# Mutations in a helical minibinder against a Morganellaceae phage protein

The starting design was an 84-residue minibinder that laid two helices across a largely helical face of its target, a phage protein from Morganellaceae. All structures and binding effects described here were computed rather than measured.

Target sequence: MSKKPISLKQALHRASLGVSLFTFISKKAKDERCEINLNNLIALAHGIHQEVHRALLKHAPQPPMNKLLNCLVHRKSGSLDQASFRAGLCMSLYETVLEQANQHCSEELRDLLSLACDINQEVYYSLYAAVNGEGE

Starting binder sequence: MSERERLKAERAHALRVYGELEVILKEKEYRRYEDRVREAGGSPDKVREAEERYERDLKRKVRSLRKVKREVIEDLDRAIAAAN

Structure prediction before any mutation:
């Protein structure tokens, strides 16, 4: 298995799964009545995952669509450069999130957050490569 | 779309997402194992430690994911049964 970043098409799919994963994380955090500070961190991470997903939708291959629909989708997306920056900040955010989860969460919630972190890492490396001209 | 049909669609979507999340989880844990072996520098003891950690971490994380999946699906099944 090579160490190269995943493609932007794969990154789009992973980002979509990450956003879906956060619906489960949010439900679990509510059920466990997590402290407000941790819930705020989870909400911030969720927002970054959504932002990154929207930016990837703008720049990844899509099913055939008419020109107008394509234009509307692209007008709402952030740049890949901004998405790369935000995903990188989210890696730092996950250091705090996982520290808090290790101390205050069930094993299950901690492992879900760890998986979300792994998804962000893979997406970040793909964005980083694309922004810095590594053949994308 | 009725509430019941919407809940069944949500259930089907959740099942697909959890299946794909499990694949990603397994891939990532295997990559961690590969990195640890590469960092072992030929030490048999460090390679064995990497193998044991991979098996332990993978088993635990898959169990966690499947437990949350079961809880989500059970909640949806209860909601579907209660929907008109």
């Amino acid at each position: 298995m090579s160490k190269k970043p995943i493609s932007l098409k794969q990154a789009l799919h992973r980002a979509s799964l990450g956003v879906s994963l956060f619906t489960f994380i949010s439900k679990k955090a509510k059920d466990e009545r997590c402290e407000i500070n941790l819930n705020n961190l989870i909400a911030l991470a969720h927002g970054i995952h959504q932002e990154v997903h929207r930016a990837l939708l703008k720049h990844a291959p899509q099913p055939p669509m008419n020109k107008l629909l394509n234009c509307l989708v692209h007008r709402k997306s952030g740049s890949l450069d901004q998405a790369s920056f935000r995903a990188g900040l989210c890696m730092s955010l996950y250091e705090t999130v996982l520290e808090q989860a290790n101390q205050h969460c069930s094993e299950e919630l901690r492992d879900l957050l760890s998986l979300a972190c792994d998804i962000n890492q893979e997406v970040y490396y793909s964005l980083y490569a694309a922004v810095n001209g590594e053949g994308e | 779309m009725s509430e019941r049909e919407r809940l069944k669609a949500e259930r089907a979507h959740a099942l697909r997402v959890y299946g794909e999340l499990e694949v990603i989880l397994k891939e990532k844990e295997y990559r961690r194992y590969e990195d640890r072996v590469r960092e072992a520098g030929g030490s048999p003891d460090k390679v064995r430690e990497a193998e044991e950690r991979y098996e332990r971490d993978l088993k635990r994380k898959v169990r966690s994911l499947r437990k949350v999946k079961r809880e989500v699906i059970e909640d949806l099944d209860r909601a579907i049964a209660a929907a008109n």

The middle of the interface was hydrophobic. Binder Ala14, Val17 and Tyr18 from the first helix and Val72 from the second gathered around target Phe24, while binder Leu21 lay against target Leu21 and Leu115. Charged pairs surrounded this center. On the first helix, binder Glu27, Arg31 and Arg32 formed salt bridges with target Arg14, Glu122 and Asp118, respectively. On the second, binder Arg60, Arg63 and Lys67 faced an acidic patch made of target Glu107, Glu108 and Asp111.

Each trial made one mutation in the baseline, meaning the best design up to that point.

## Trial 1: Ala14→Thr

Binder Ala14, in the first helix, rested against target Phe24. With threonine in its place, predicted binding was on a par with the starting design, which remained the baseline. Thr14 touched the same ring, so there seemed to be room for a slightly larger, branched side chain, but no new partner for it.

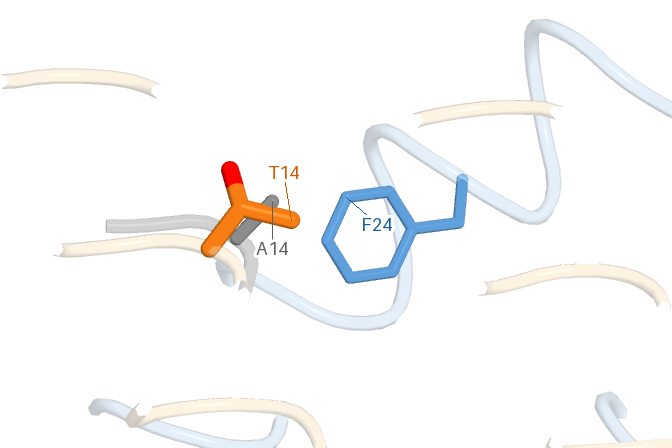
Ala14→Thr beside target Phe24, with the old side chain in gray, the new one in orange and the target residue in blue. Dashes in these pictures mark polar contacts in a single prediction; the text counts only contacts that most of the models share.

## Trial 2: His13→Lys

Binder His13, in the first helix, only grazed target Ser20. The lysine substitution was neutral for predicted affinity and was not kept. Lys13 found no lasting contact with the target, which suggested that the histidine's glancing touch had been worth little.

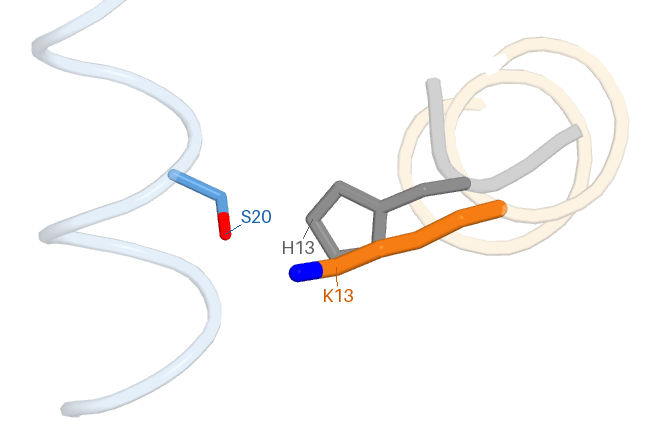
His13→Lys on the binder, shown with target Ser20.

## Trial 3: Arg60→Met

Binder Arg60, in the second helix, lay against target Glu107 and formed a salt bridge with target Asp111. With methionine there, the modelled complex weakened, and the arginine was retained. The variant's pose was too uncertain for its contacts to be read. Methionine is long and flexible but uncharged, so the likely cost was the loss of a positive partner for the acidic patch.

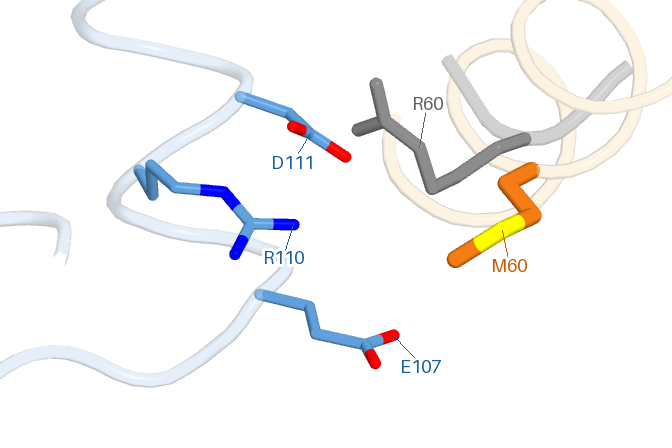
Arg60→Met, shown with target Glu107, Arg110 and Asp111.

## Trial 4: Glu20→Lys

Binder Glu20, in the first helix, hydrogen-bonded to target His13 and leaned on both that residue and target Leu17. Reversing its charge with lysine seemed to leave predicted complex formation unaffected, and the baseline stood. Lys20 gave up the histidine but still met the leucine. The hydrogen bond was probably dispensable, and either side chain could offer the leucine an aliphatic stem.

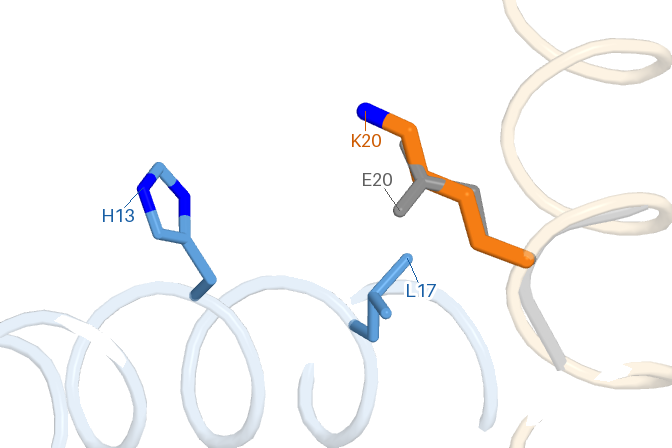
Glu20→Lys, shown with target His13 and Leu17.

## Trial 5: Ala14→Asp

Binder Ala14, whose methyl group touched target Phe24, was next changed to aspartate. The prediction was that this probably improved binding, and Asp14 entered the baseline. It met the same phenylalanine and gained no salt bridge, so the contacts did not explain the result. Since threonine had made no difference, a longer-range effect of the negative charge was one possibility.

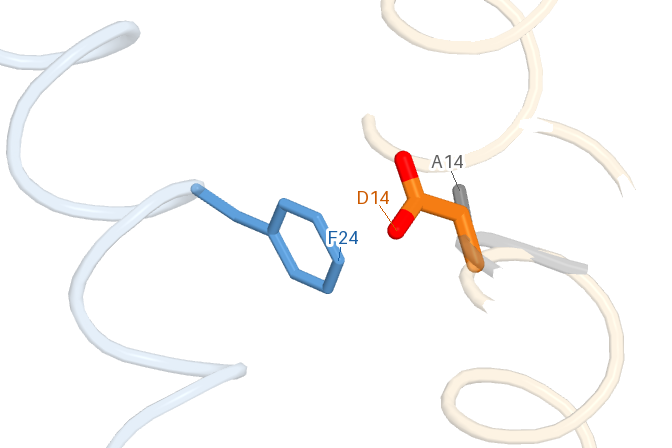
Ala14→Asp beside target Phe24.

## Trial 6: Tyr18→Phe

Binder Tyr18, one helical turn further along, also lay against target Phe24. When the binder took on phenylalanine here, the computed result was an improvement in binding, and Phe18 was carried forward with Asp14. The ring kept the same partner. As the two side chains differ only by a hydroxyl, this spot may have suited a wholly nonpolar group, which costs less to remove from water.

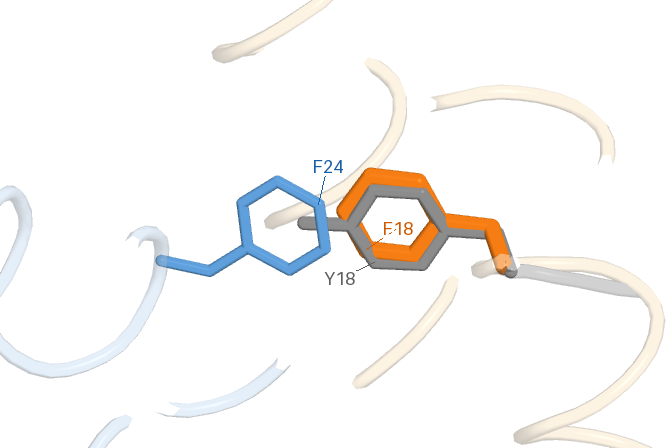
Tyr18→Phe beside target Phe24.

## Trial 7: Val17→Pro

Binder Val17, within the first helix, touched target Leu17, Ser20 and Phe24. The proline variant showed a loss of predicted binding relative to the baseline and was set aside. Pro17 still reached target Ser20 and Phe24 but no longer Leu17, and binder Asp14 lost its contact with the phenylalanine. Proline lacks the amide hydrogen that a helix uses for backbone bonding, so it probably distorted this stretch.

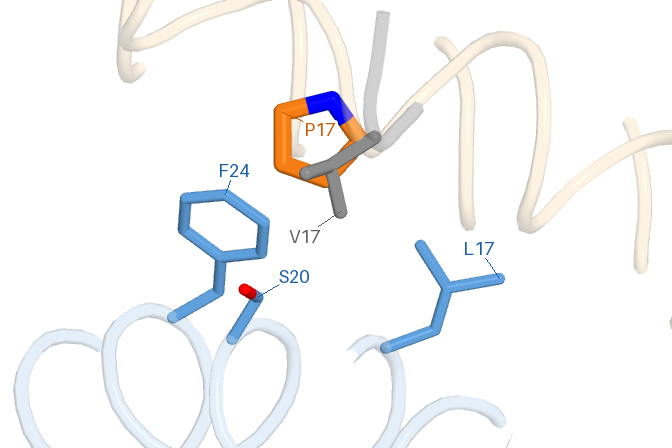
Val17→Pro, shown with target Leu17, Ser20 and Phe24.

## Trial 8: Phe18→Met

Binder Phe18, resting on target Phe24, was exchanged for methionine. The substitution had no clear effect on computed affinity, so phenylalanine stayed. Met18 lay against the same ring. Together with the tyrosine result, this suggested that nonpolar character mattered more here than aromaticity.

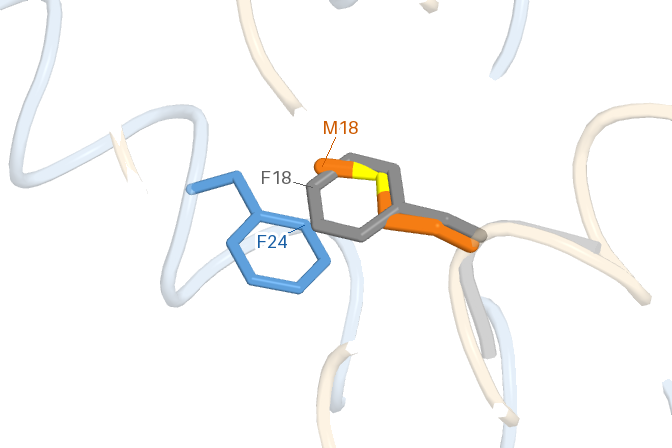
Phe18→Met beside target Phe24.

## Trial 9: Ser43→Asp

Binder Ser43 sat in the loop between the helices, with no persistent target contact. With aspartate there, the modelled complex held together as before, and the mutation was not adopted. Asp43 was also clear of the target, presumably too distant for its charge to matter.

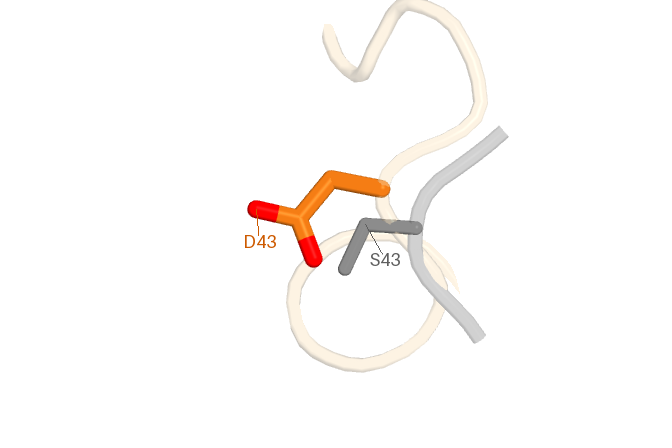
Ser43→Asp, with no target residue near enough to be drawn.

## Trial 10: Asp75→Glu

Binder Asp75, late in the second helix, formed a salt bridge with target Lys27. Lengthening it to glutamate seemed neither to favor nor to disfavor the predicted complex, and the baseline was unchanged. Glu75 made the same bridge, the flexible lysine probably accommodating either length.

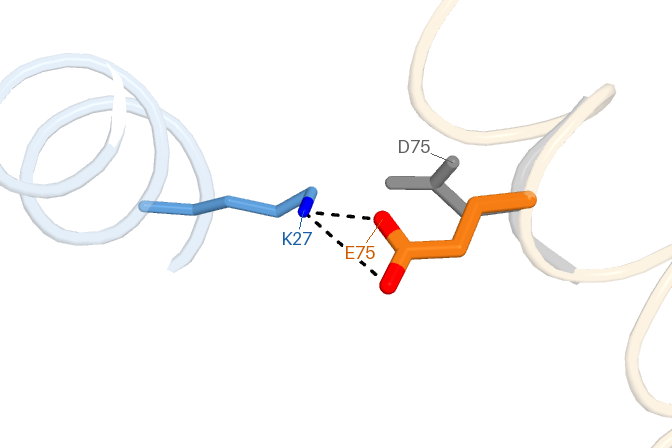
Asp75→Glu beside target Lys27.

## Trial 11: Arg63→Gln

Binder Arg63, in the second helix, was paired with target Glu107. Glutamine probably made no difference to computed binding and was not carried forward. Gln63 lost the salt bridge and made no stable contact in its place. The charges facing the acidic patch thus appeared unequal in value, since binder Arg63 could be neutralized without the penalty seen at Arg60.

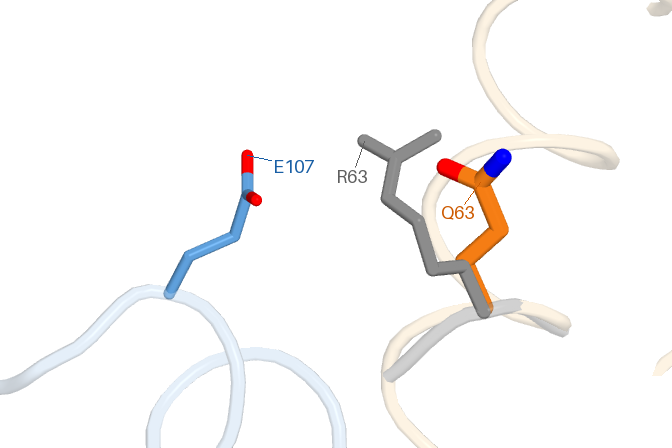
Arg63→Gln, shown with target Glu107.

## Trial 12: Glu55→Lys

Binder Glu55 lay in the second helix without engaging the target. Giving the binder a lysine here brought no change in expected binding, and glutamate was retained. Lys55 did not engage the target either, which probably explained why a full charge reversal passed unnoticed.

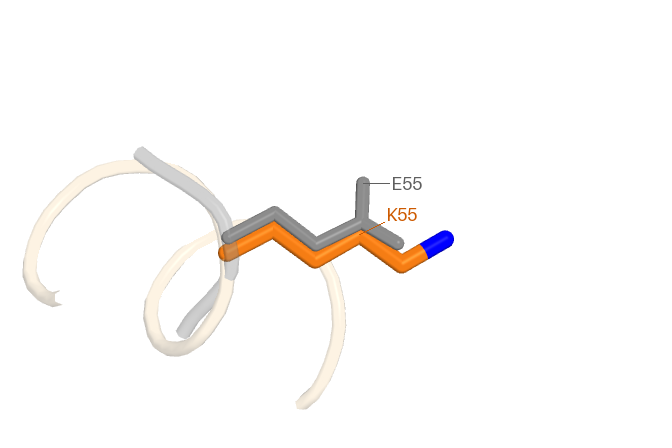
Glu55→Lys, with no target residue close enough to show.

## Trial 13: Lys28→Arg

Binder Lys28, in the first helix, lay against target Asp118 and hydrogen-bonded to target Gln121. The arginine variant came out level with the baseline in predicted binding and was not kept. Arg28 preserved those interactions and also touched target Glu122, while binder Leu21 came into contact with target Phe24. Exchanging one long cation for another apparently changed too little chemically for the added contacts to count.

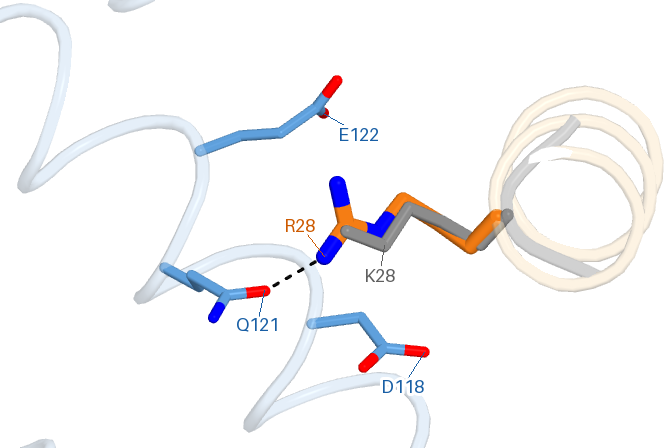
Binder Lys28→Arg, shown with target Asp118, Gln121 and Glu122.

## Trial 14: Tyr33→Phe

Binder Tyr33, in the first helix, had no regular partner on the target. The phenylalanine substitution was predicted to be neutral for affinity, and tyrosine stayed. Phe33 likewise remained off the interface. The same change had helped at binder position 18, so its value presumably depended on what the ring faced.

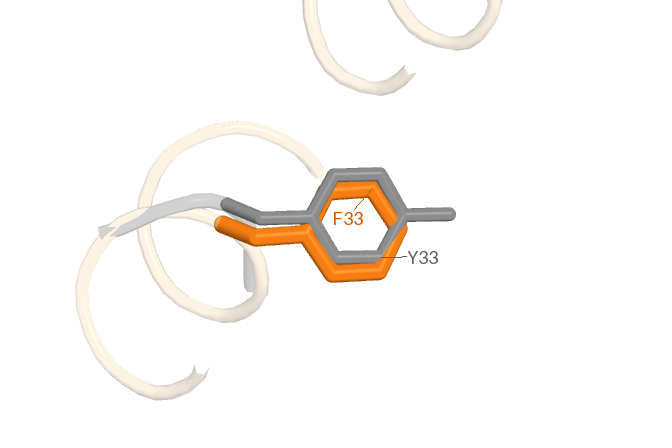
Tyr33→Phe, with no target residue within drawing distance.

## Trial 15: Glu71→Trp

Binder Glu71, in the second helix, formed a salt bridge with target Lys28. With tryptophan in its place, the computed complex was about as strong as before, and the baseline stood. Trp71 spread across target Lys27, Lys28 and Asp31. An indole can pack well against lysine stems, and that packing may have roughly repaid the lost charge pair.

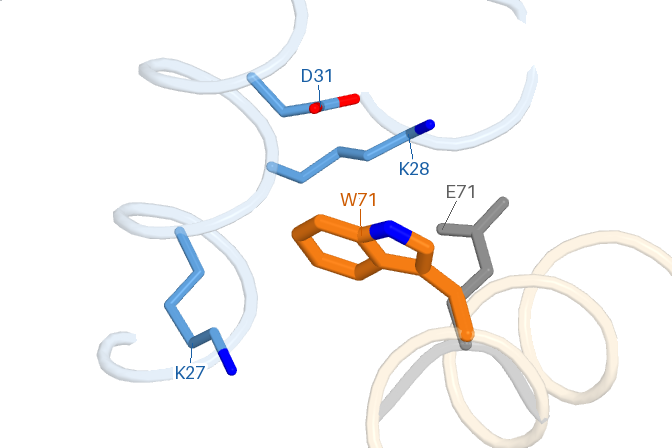
Glu71→Trp, shown with target Lys27, Lys28 and Asp31.

## Trial 16: Lys28→Tyr

Binder Lys28, still touching target Asp118 and hydrogen-bonded to target Gln121, was this time replaced by tyrosine. Relative to the baseline, the mutation seemed to favor complex formation in the predictions, and Tyr28 was carried forward with Asp14 and Phe18.

The ring lay across target Leu115, Asp118, Ile119 and Glu122, and the hydrogen bond now went to Glu122. Its neighbors adjusted too: binder Leu21 gained contact with target Phe24, binder Ile24 with target Ile119, and binder Leu25 with target Leu115, although binder Val17 parted from target Leu17. Tyrosine probably suited this mixed surface because it could cover hydrophobic residues that neither lysine nor arginine had engaged, while still offering a polar tip to the acidic rim.

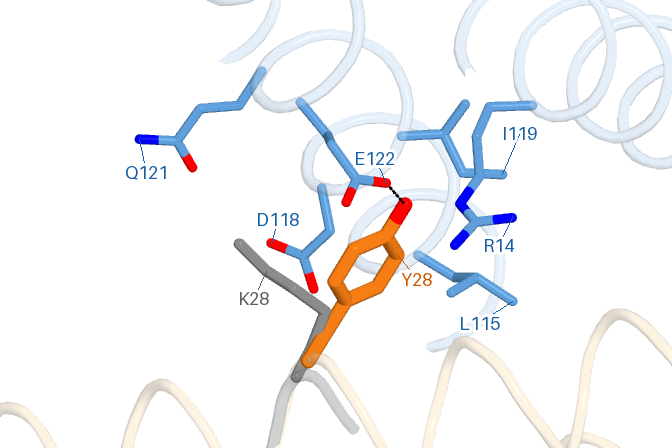
Binder Lys28→Tyr, shown with target Arg14, Leu115, Asp118, Ile119, Gln121 and Glu122.

## Trial 17: Ile24→Val

Binder Ile24, in the first helix, now touched target Arg14 and Ile119. Trimming it to valine probably left modelled binding where it was, and isoleucine was retained. Val24 kept target Arg14 and traded Ile119 for target Leu17, which binder Leu21 also picked up. The hydrophobic packing appeared to have been redistributed at little net cost.

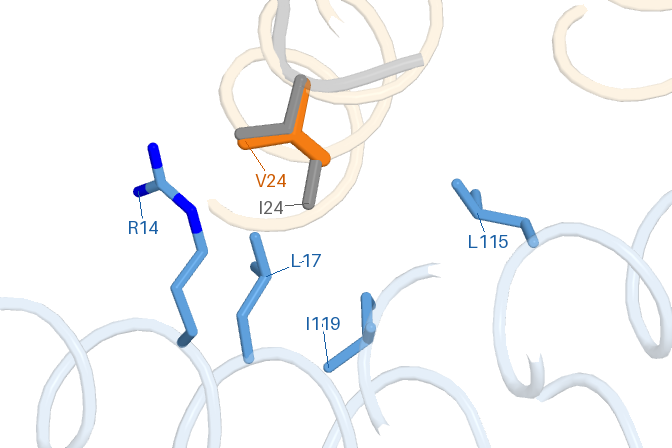
Ile24→Val, shown with target Arg14, Leu17, Leu115 and Ile119.

## Trial 18: Lys61→Asp

Binder Lys61, in the second helix, rested against target Asp111. When the binder took on aspartate here, the result was a large loss of predicted binding, and the lysine stayed. Asp61 put its carboxylate close to that of target Asp111, on which binder Arg60 and Ser64 also converged. Repulsion within that network was the likely cause, perhaps compounded by the loss of the lysine. Binder Glu29 no longer sat close to the like charge of target Asp118, but any relief there evidently fell short.

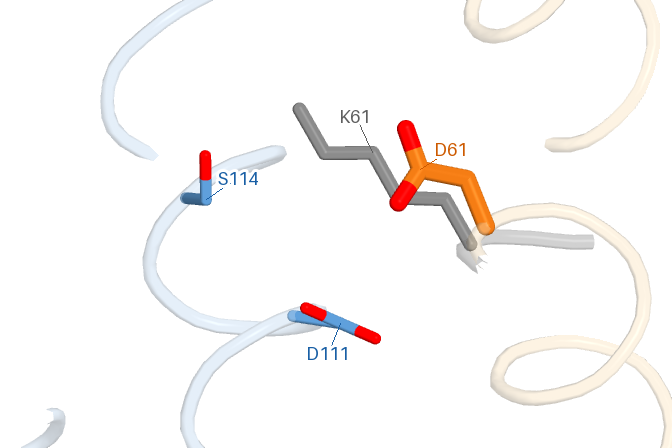
Lys61→Asp, shown with target Asp111 and Ser114.

## The final design: Ala14→Asp, Tyr18→Phe and Lys28→Tyr

The best design overall was the one from trial 16, carrying Ala14→Asp, Tyr18→Phe and Lys28→Tyr. It ranked far above the start in predicted binding, and its interface was modelled with confidence.

Final binder sequence: MSERERLKAERAHDLRVFGELEVILKEYEYRRYEDRVREAGGSPDKVREAEERYERDLKRKVRSLRKVKREVIEDLDRAIAAAN

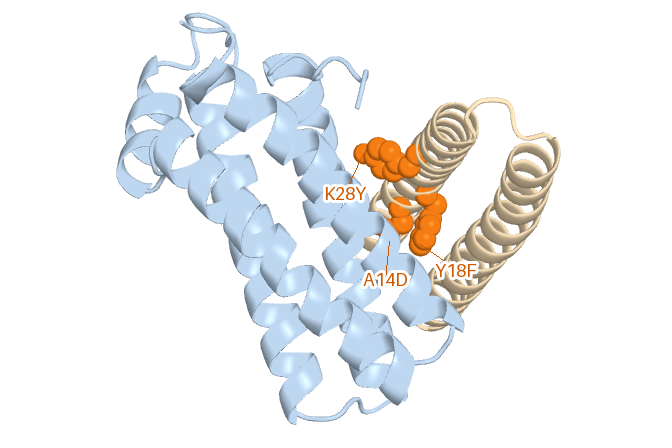
The whole final complex, with the target in pale blue, the binder in pale orange and the side chains that differ from the start as orange spheres.

## What this target wants from a binder

The predictions favored hydrophobic cover running from target Phe24 to Leu115 and Ile119, supplied by binder Val17, Phe18, Leu21, Ile24, Leu25, Tyr28 and Val72. Binder position 18 did best with a nonpolar side chain, either phenylalanine or methionine, and position 24 accepted isoleucine or valine. At position 28, tyrosine's ring and hydrogen-bonding tip outperformed both long cations. Position 14 preferred aspartate to alanine or threonine, for reasons the contacts left open.

Around that core, the predictions favored positive side chains at binder positions 60 and 61, facing target Asp111. Other polar positions were more forgiving: binder residues 20, 63, 71 and 75 each tolerated the replacement tried, and mutations away from the interface brought nothing. The changes to avoid, by these predictions, were proline at position 17 in the first helix, an uncharged replacement such as methionine for binder Arg60 and, above all, an acidic side chain at position 61 next to target Asp111.